The surface covered by this antibody Fv lay on the Repressor of flagellae from Vibrio scophthalmi. It centred on a short helix with exposed acidic and basic side chains, and spread onto the loops at either end. None of the binders was made or tested, so every structure and binding effect described here is a prediction.

Target sequence: MNLGENIKLKRELLGISRAELIDRSGVSTAQMSRIERGEQKNPNLETLVAIATALNTSIDEIVFGEESASSSYLGKVIESLPDGKKAFIKELVKLTVMSSSSEELDRNLKQ

Starting design: VH: QVQLVQSGSEVKKPGASVTVSCKASGYTFTDASMHWVRQAPGQGLEWIGWIAAKNGNTNYGQKFEDRVSMTRETSISTAYMELRSLRSDDTAVYYCLTRLWDDNDLREYWGQGTLVTVSS VL: DIQMTQSPSTLSASVGDRVTITCRASQTIKNHLAWYQQKPGKAPNILIYKASTLQNGVPARFSGGGSGTEFTLTISGLQPDDFATYYCQQNESLPYTFGQGTKVEIK

A model of the two together, with the target as the first chain:
């Protein structure tokens, strides 16, 4: 788990400076510095919530990293849906994958 | 409508203290920080510090750290800035301001300013 | 503290002119720069943030550019309402700091 690195990567991806994250979260400058440098690995839940809220993201994303958290969260949301909506989402994913493969094939045929 | 209304102008003697208030309306006061900025007559802008309305955490510019205190009263959506041990070069217009983010869109609101005059 | 230096300090121009104001940071601030306009007796108003993003309601004749340590504010087709003092401000790190200002005056 690399909490400080994930926070820094997420805010940089969003174009948010450390000063702006401090401002939005209300977390002190000293504490944010310790968290981002890895010197405080276990901030309390209220601090994590404040940071995630300021970054418009989940605690999962800042704790586990963007790709890992996104996959886990999305899977859980899909599993909580009614069966009809699960089926719809599965079909949407299939169509998107097929469209992407078709677009790649089209590019190759133009050569 | 977001509005920040500051207390009226003040005249103080050197060595005194001043407190400027900033009453917020039109947004959830605890969702944002309140910043304080000053401008001496004919001069540029100088950031003093901020207070997080939610928890009371503060960040002061090093120049002001020994002399400034920022507080807030969440029940009346009001922020306060006290500047102690006033000197003549503290004569300035003092502004409060807040920044509200709606996703990626910034909205920034300033108070009308409070003139503080420090004279013998 | 990150020092912000503006140039010129004063600039004389006519309605319709294209004017450019420069802001330099003492160290990289990436794109974490804002531009403000201030008229006499009024609070500053933000024009641009993140170096080039126009605040809602700001006319399209204002544009921002640059990154790292060098930034510009450009006004294309200066209007009477644009005669004011302009400040840059970095928000990469605390304390936030402002440039010393550029007064745009009628020629």
């Amino acid at each position: 788990m690399n909490l400080g690195e994930n926070i820094k990567l997420k805010r940089e991806l969003l174009g948010i400076s450390r000063a702006e994250l401090i401002d939005r979260s209300g977390v002190s400058t000293a504490q944010m510095s310790r968290i981002e440098r890895g010197e405080q690995k276990n901030p309390n839940l209220e601090t994590l919530v404040a940071i995630a809220t300021a970054l418009n993201t989940s605690i999962d994303e800042i704790v586990f990293g963007e790709e890992s958290a996104s996959s886990s969260y999305l899977g859980k949301v899909i599993e909580s849906l009614p069966d009809g909506k699960k089926a719809f989402i599965k079909e949407l994913v299939k169509l998107t994958v097929m469209s992407s493969s078709s677009e790649e094939l089209d590019r190759n045929l133009k050569q | 409508q977001v509005q920040l209304v500051q207390s009226g102008s003040e005249v103080k003697k050197p060595g005194a203290s001043v407190t400027v208030s900033c009453k917020a309306s039109g947004y959830t006061f605890t969702d944002a920080s309140m910043h304080w900025v000053r401008q001496a007559p004919g001069q540029g802008l100088e950031w003093i510090g901020w207070i997080a309305a939610k928890n009371g955490n503060t960040n002061y510019g090093q120049k002001f750290e020994d002399r400034v205190s920022m507080t807030r009263e969440t029940s009346i959506s009001t922020a306060y800035m006290e500047l102690r041990s006033l000197r003549s070069d503290d004569t300035a217009v003092y502004y409060c301001l807040t920044r509200l983010w709606d996703d990626n869109d910034l909205r920034e609101y300033w108070g009308q300013g409070t003139l503080v005059t420090v004279s013998s | 503290d990150i020092q912000m230096t503006q140039s010129p300090s004063t600039l004389s121009a006519s309605v319709g002119d294209r004017v450019t104001i420069t802001c330099r940071a003492s160290q990289t601030i990436k794109n974490h720069l804002a531009w403000y306009q201030q008229k006499p007796g009024k609070a500053p108003n933000i024009l641009i943030y993140k170096a080039s993003t126009l605040q809602n309601g700001v006319p399209a004749r204002f544009s921002g550019g640059g990154s790292g340590t060098e930034f510009t504010l450009t006004i294309s087709g200066l209007q009477p309402d644009d005669f004011a003092t302009y400040y840059c401000q970095q928000n990469e790190s605390l304390p936030y700091t402002f440039g010393q200002g550029t007064k745009v005056e009628i020629k």

Residues marked HC or LC belong to the antibody's heavy or light chain, numbered sequentially along each, and unmarked residues belong to the target. In the starting model, HC S33, HC H35 and HC R99 converged on D23 in the helix, while HC CDR2 reached the following loop at G26. The light chain covered the preceding loop, G15 to S17, and the nearby A19.

The first mutant combined LC N31T, LC N91S and LC Y96F. LC N31, in CDR1, had no stable contact. In CDR3, LC N91 hydrogen-bonded to S17 through its backbone, and LC Y96 lay against A19. The predicted effect was positive, and this became the best design so far, with all three mutations carried forward. LC S91 kept the backbone bond and also packed against E20 and hydrogen-bonded to it. LC F96 still covered A19, and LC T31 made no lasting contact. HC W50 lost touch with G26, and HC W101 with E20. The new bond to E20 may have helped, but this mutant alone could not apportion the credit.

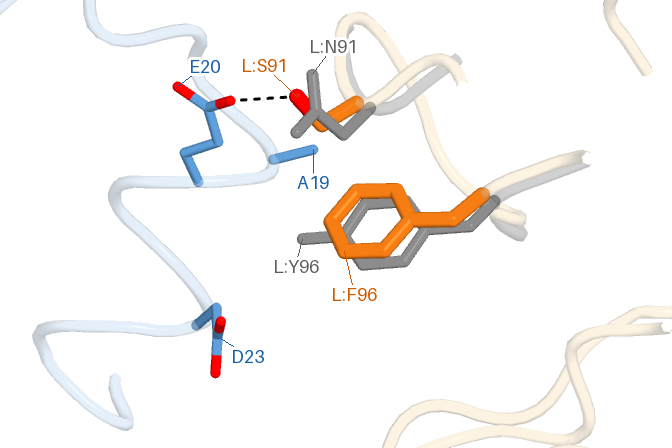
LC N91S and LC Y96F near A19, E20 and D23, with old side chains in gray, new ones in orange and target residues in blue. In every panel, a dashed line is a polar contact in that particular model; the discussion ignores those that don't recur across predictions.

LC S91G removed the side chain that had met E20, at a position whose backbone bonded to S17. The modelled interaction became much weaker. No reliable pose emerged, so there were no new contacts to inspect. Glycine lacks a hydroxyl and makes a backbone more flexible, and either change might have unsettled this part of the interface.

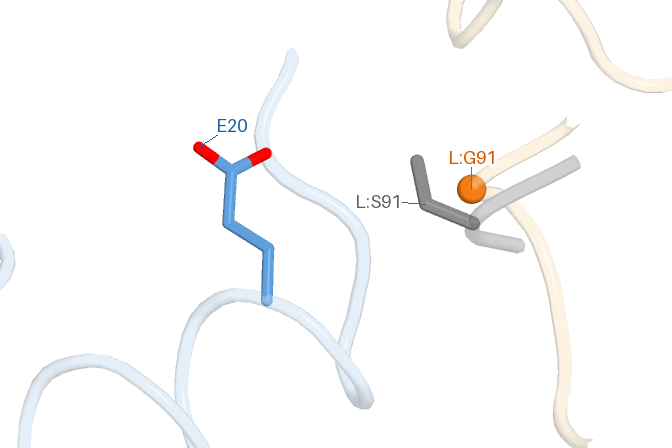
LC S91G beside E20.

LC S91Y exchanged the same serine, the partner of S17 and E20, for a large aromatic residue. Its predicted effect was strongly negative, and the complex could not be modelled with confidence. Tyrosine has a hydroxyl too, but holds it much farther from the backbone, on a ring that probably did not fit.

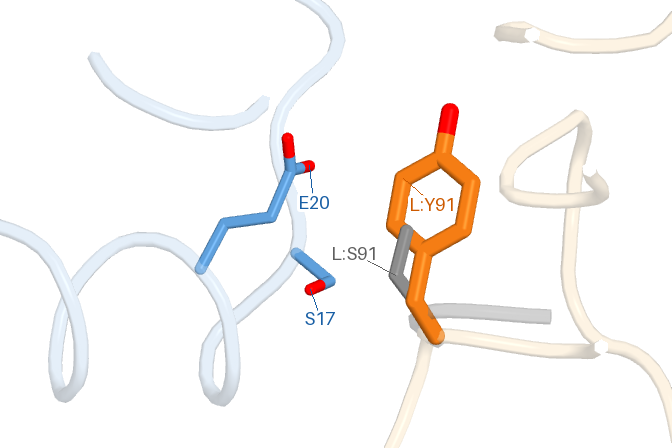
LC S91Y with S17 and E20.

In HC CDR1, HC S33H replaced a serine that hydrogen-bonded to both the side chain and the backbone of D23. The modelled interaction got weaker. The histidine bonded to the backbone of I22 instead and rested against D23 and G26, while HC A52 and HC N55 lost their contacts with G26. The larger ring seemed to trade a close polar fit to D23 for an arrangement that disturbed its neighbours.

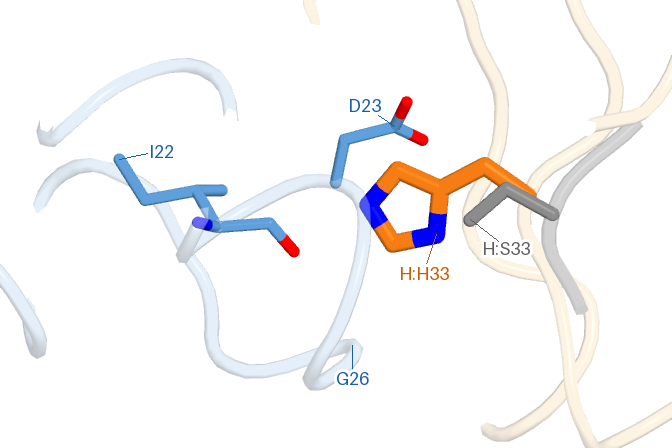
HC S33H among I22, D23 and G26.

LC S91R put a positive charge where serine had hydrogen-bonded to the acidic E20. The result was a large negative effect on predicted binding. Arginine did form a salt bridge with E20, and it kept the backbone bond to S17. Elsewhere, however, contacts shifted: HC S33, HC R99 and HC W101 gained ones with D23, R24 and L14, respectively, while HC A52 lost G26, HC N59 lost its bond to T29, and LC K50 lost its bond to the L14 backbone. Making room for the long side chain apparently cost more than the charge pair returned.

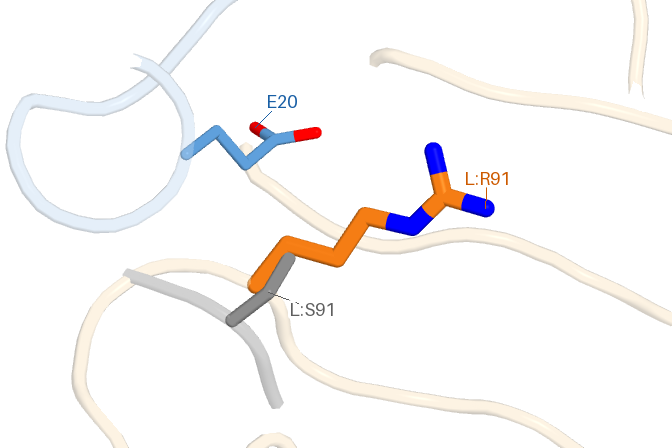
LC S91R next to E20.

With LC S91E, the serine facing S17 and E20 became an acid. The predicted effect was negative. The backbone bond to S17 survived and HC W101 regained contact with E20, but the serine's bond to E20 gave way to two negative charges close together. Repulsion probably contributed, although the poor showing of arginine suggested that length also mattered here.

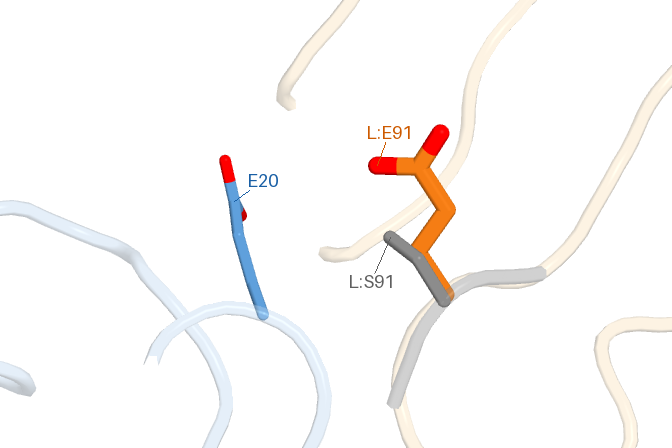
LC S91E and the neighbouring E20.

The next mutant carried HC H35R, HC W50R and LC L94G. HC H35 had hydrogen-bonded to D23 and lain against it, HC W50 had covered I22 and D23, and LC L94 had rested on A19. Together the mutations weakened the modelled interaction. Both arginines formed salt bridges with D23, and LC K50 gained contact with G15, but the packing on I22 disappeared and LC G94 only grazed A19. Lost nonpolar contact or crowded positive charges could explain the result, with no single mutation clearly responsible.

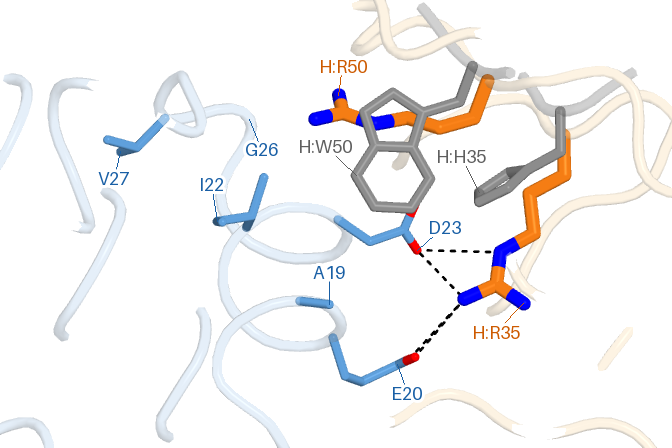
HC W50R and HC H35R facing A19, E20, I22, D23, G26 and V27.

HC N55G, HC R99P and HC W101M were tried together. HC N55, in CDR2, had bonded to the G26 backbone. In CDR3, HC R99 only brushed D23 in this model, and HC W101 lay against R24. The modelled interaction was far weaker, and no trustworthy pose was found. The mutant removed a hydrogen-bonding group and an aromatic ring while adding a proline that could reshape the loop, and any of these might have been costly.

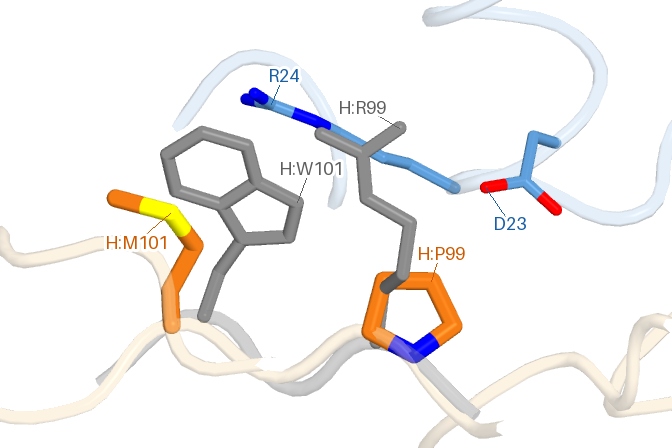
HC W101M and HC R99P near D23 and R24.

HC D105L changed a CDR3 aspartate that had no persistent contact with the target. The modelled interaction got stronger, so the mutation was kept in the best design so far. The leucine made no persistent contact either, leaving the gain unexplained by the interface. Removing a negative charge near a patch containing E20 and D23 might have helped, as might a change in the loop's preferred shape.

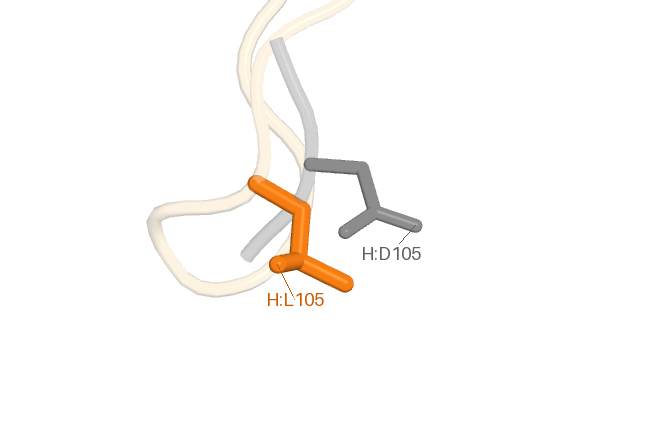
HC D105L, with no target residue close enough to be drawn.

HC W101E placed an acid where the tryptophan had lain against R24. The predicted effect was large and negative. Although glutamate could in principle pair with arginine, the model gave no dependable pose. A broad ring can lie along an arginine's chain and flat charged group, and a flexible acid was probably a poor substitute for that surface.

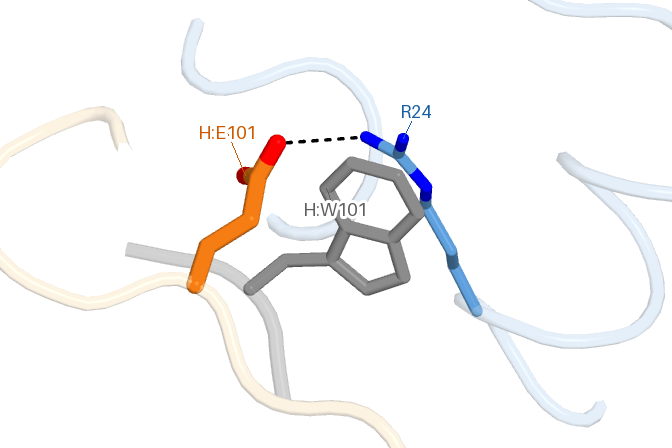
HC W101E beside R24.

Another mutant joined HC A52T, HC W101Q and LC S91K. HC A52 had made only glancing contact with G26, HC W101 had covered R24, and LC S91 had bonded to S17 and E20. The modelled interaction weakened sharply. HC T52 now packed against G26, and HC Q101 hydrogen-bonded to R24. LC K91 kept the backbone bond to S17 and touched E20 without bonding to it. LC K50 gained contact with G15, while HC D103 lost a hydrogen bond to the target's N56. The loss was consistent with earlier results at HC 101 and LC 91, though the three effects could not be separated.

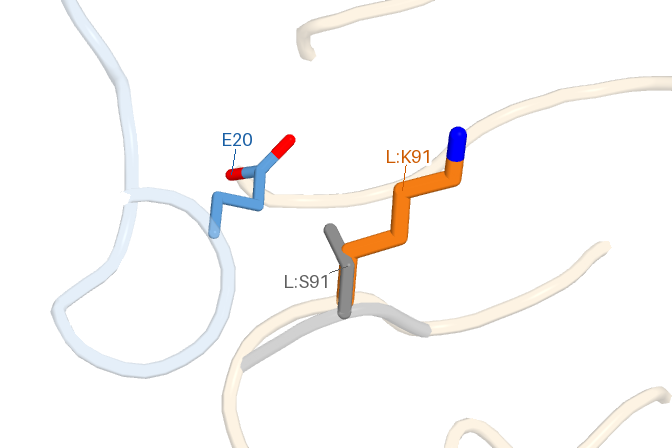
LC S91K near E20, with the old binder laid onto the new pose.

HC W101F, HC N104D and LC E92D each kept something of the original residue's shape or chemistry. HC W101 had rested on R24, HC N104 had hydrogen-bonded to R24 and the L14 backbone, and LC E92 had skimmed S17 and A19. Their combined predicted effect was negative. HC F101 still lay against R24, and LC D92 remained marginal. HC D104 formed a salt bridge with R24 but lost the bond to L14, plausibly because aspartate lacks asparagine's amide donor. That loss or the smaller ring may have outweighed the new charge pair.

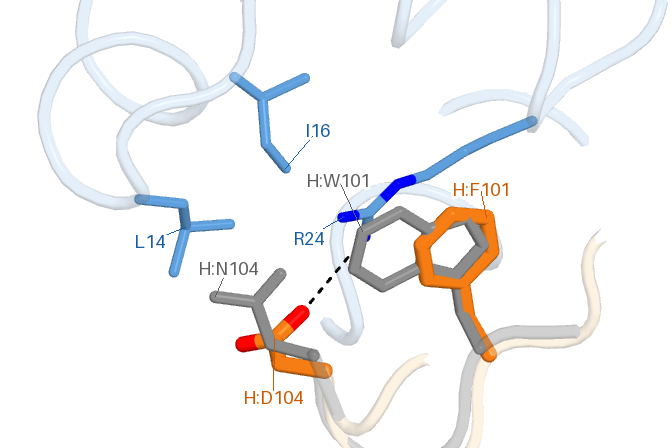
HC N104D and HC W101F with L14, I16 and R24.

LC H32G removed a CDR1 histidine that lay across G15, I16 and S17 and hydrogen-bonded to the G15 backbone. A much weaker modelled interaction followed. Glycine held no stable contact with the target, suggesting that the ring had been an important support for this loop.

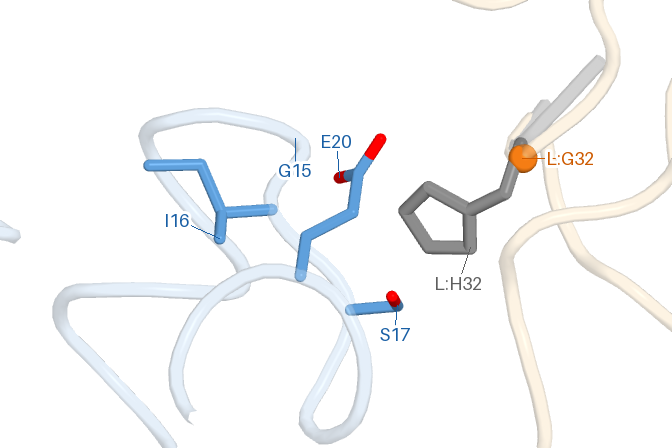
LC H32G opposite G15, I16, S17 and E20.

LC L94W enlarged the CDR3 leucine that sat against A19. The effect on predicted binding was negative. Despite its size, tryptophan scarcely reached A19, and HC N59 lost its bond to T29. The rigid ring probably could not settle where leucine had. Glycine had also made poor contact here, so a medium-sized side chain seemed the best fit.

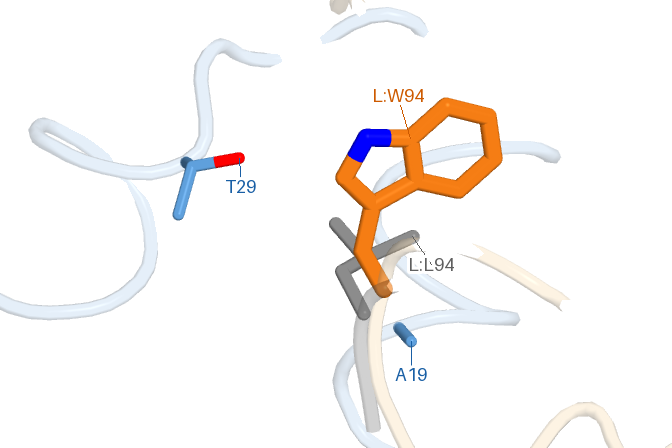
LC L94W near A19 and T29.

HC D31K reversed the charge of a CDR1 residue with no regular target contact. The predicted effect was positive, and the mutation joined the best design so far. Lysine also stayed clear of the target, so direct contacts did not explain the improvement. Longer-range attraction to the acidic residues of the patch was one possibility.

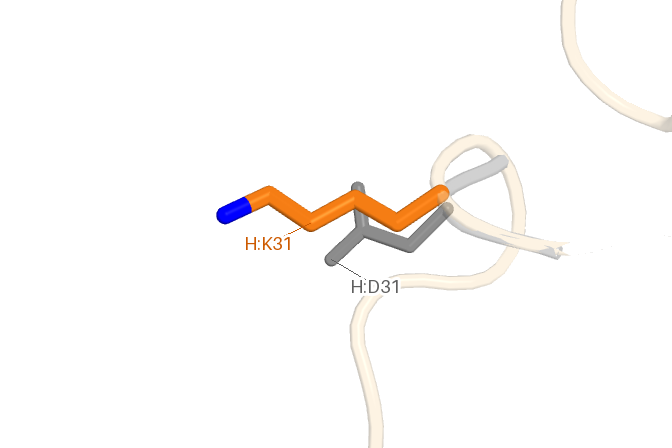
HC D31K, with no target residue near enough to be shown.

LC H32Y offered a different ring in place of the histidine that covered G15 to S17 and bonded to the G15 backbone. The modelled interaction got weaker. Tyrosine preserved the packing along the loop but lost the hydrogen bond. Together with the larger loss for glycine, this suggested that a ring supplied much of the benefit and histidine's well-placed nitrogen added more.

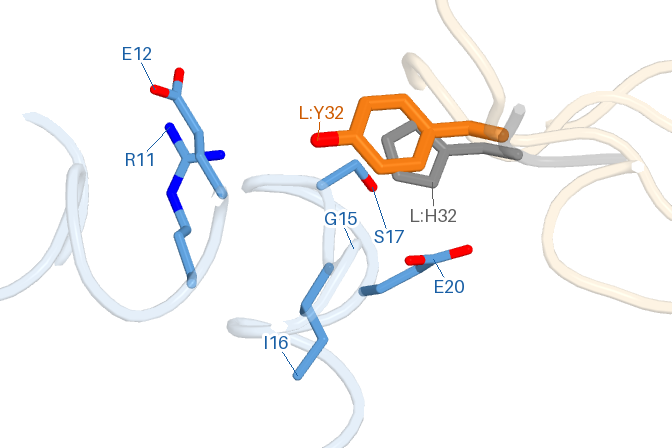
LC H32Y with R11, E12, G15, I16, S17 and E20.

LC F96Y restored the starting residue where phenylalanine lay against A19. This reversal had a negative predicted effect. Tyrosine formed hydrogen bonds to the A19 backbone and to D23 in place of the nonpolar contact. Those bonds may not have repaid the cost of taking the hydroxyl out of water. The result supported phenylalanine as useful in its own right, at least in this background.

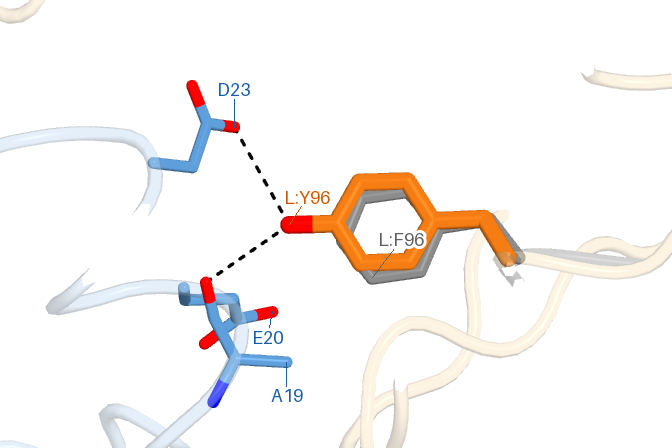
LC F96Y near A19, E20 and D23.

The best design overall carried HC D31K, HC D105L, LC N31T, LC N91S and LC Y96F. Its modelled interaction was far stronger than that of the starting design, and its interface was predicted with confidence.

Final design: VH: QVQLVQSGSEVKKPGASVTVSCKASGYTFTKASMHWVRQAPGQGLEWIGWIAAKNGNTNYGQKFEDRVSMTRETSISTAYMELRSLRSDDTAVYYCLTRLWDDNLLREYWGQGTLVTVSS VL: DIQMTQSPSTLSASVGDRVTITCRASQTIKTHLAWYQQKPGKAPNILIYKASTLQNGVPARFSGGGSGTEFTLTISGLQPDDFATYYCQQSESLPFTFGQGTKVEIK

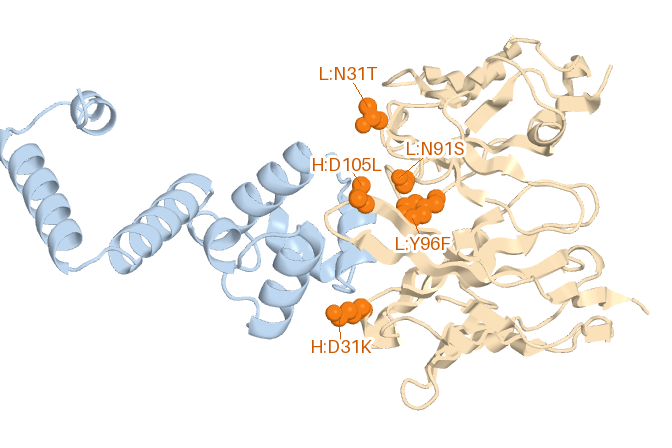
The whole final complex, with the target in pale blue, the binder in pale orange and side chains that differ from the start as orange spheres.

For this target, the predictions favored closely fitting polar groups around the helix's acids: a small serine at LC 91 for E20 and S17, and HC S33, HC H35 and HC R99 around D23. They favored nonpolar cover for A19 from LC L94 and LC F96, and broad rings at HC W50 over I22 and D23 and at HC W101 against R24. At the edges, LC H32 both packed and bonded to the G15 loop. The final model also used LC K50 for the L14 backbone, HC N104 for R24, HC N55 and HC N57 for the G26 backbone, and HC N59 for T29, though none of these was varied alone. Replacing the aspartates at HC 31 and HC 105, outside the direct contacts, was also favorable.

The predictions disfavored extra bulk at HC 33, LC 91 and LC 94, glycine at LC 32 or LC 91, an acid at LC 91 or HC 101, and a hydroxyl on the ring at LC 96. Above all, they favored preserving shape and packing over adding charge pairs, since the mutants that gained salt bridges to E20, D23 or R24 all had weaker modelled interactions.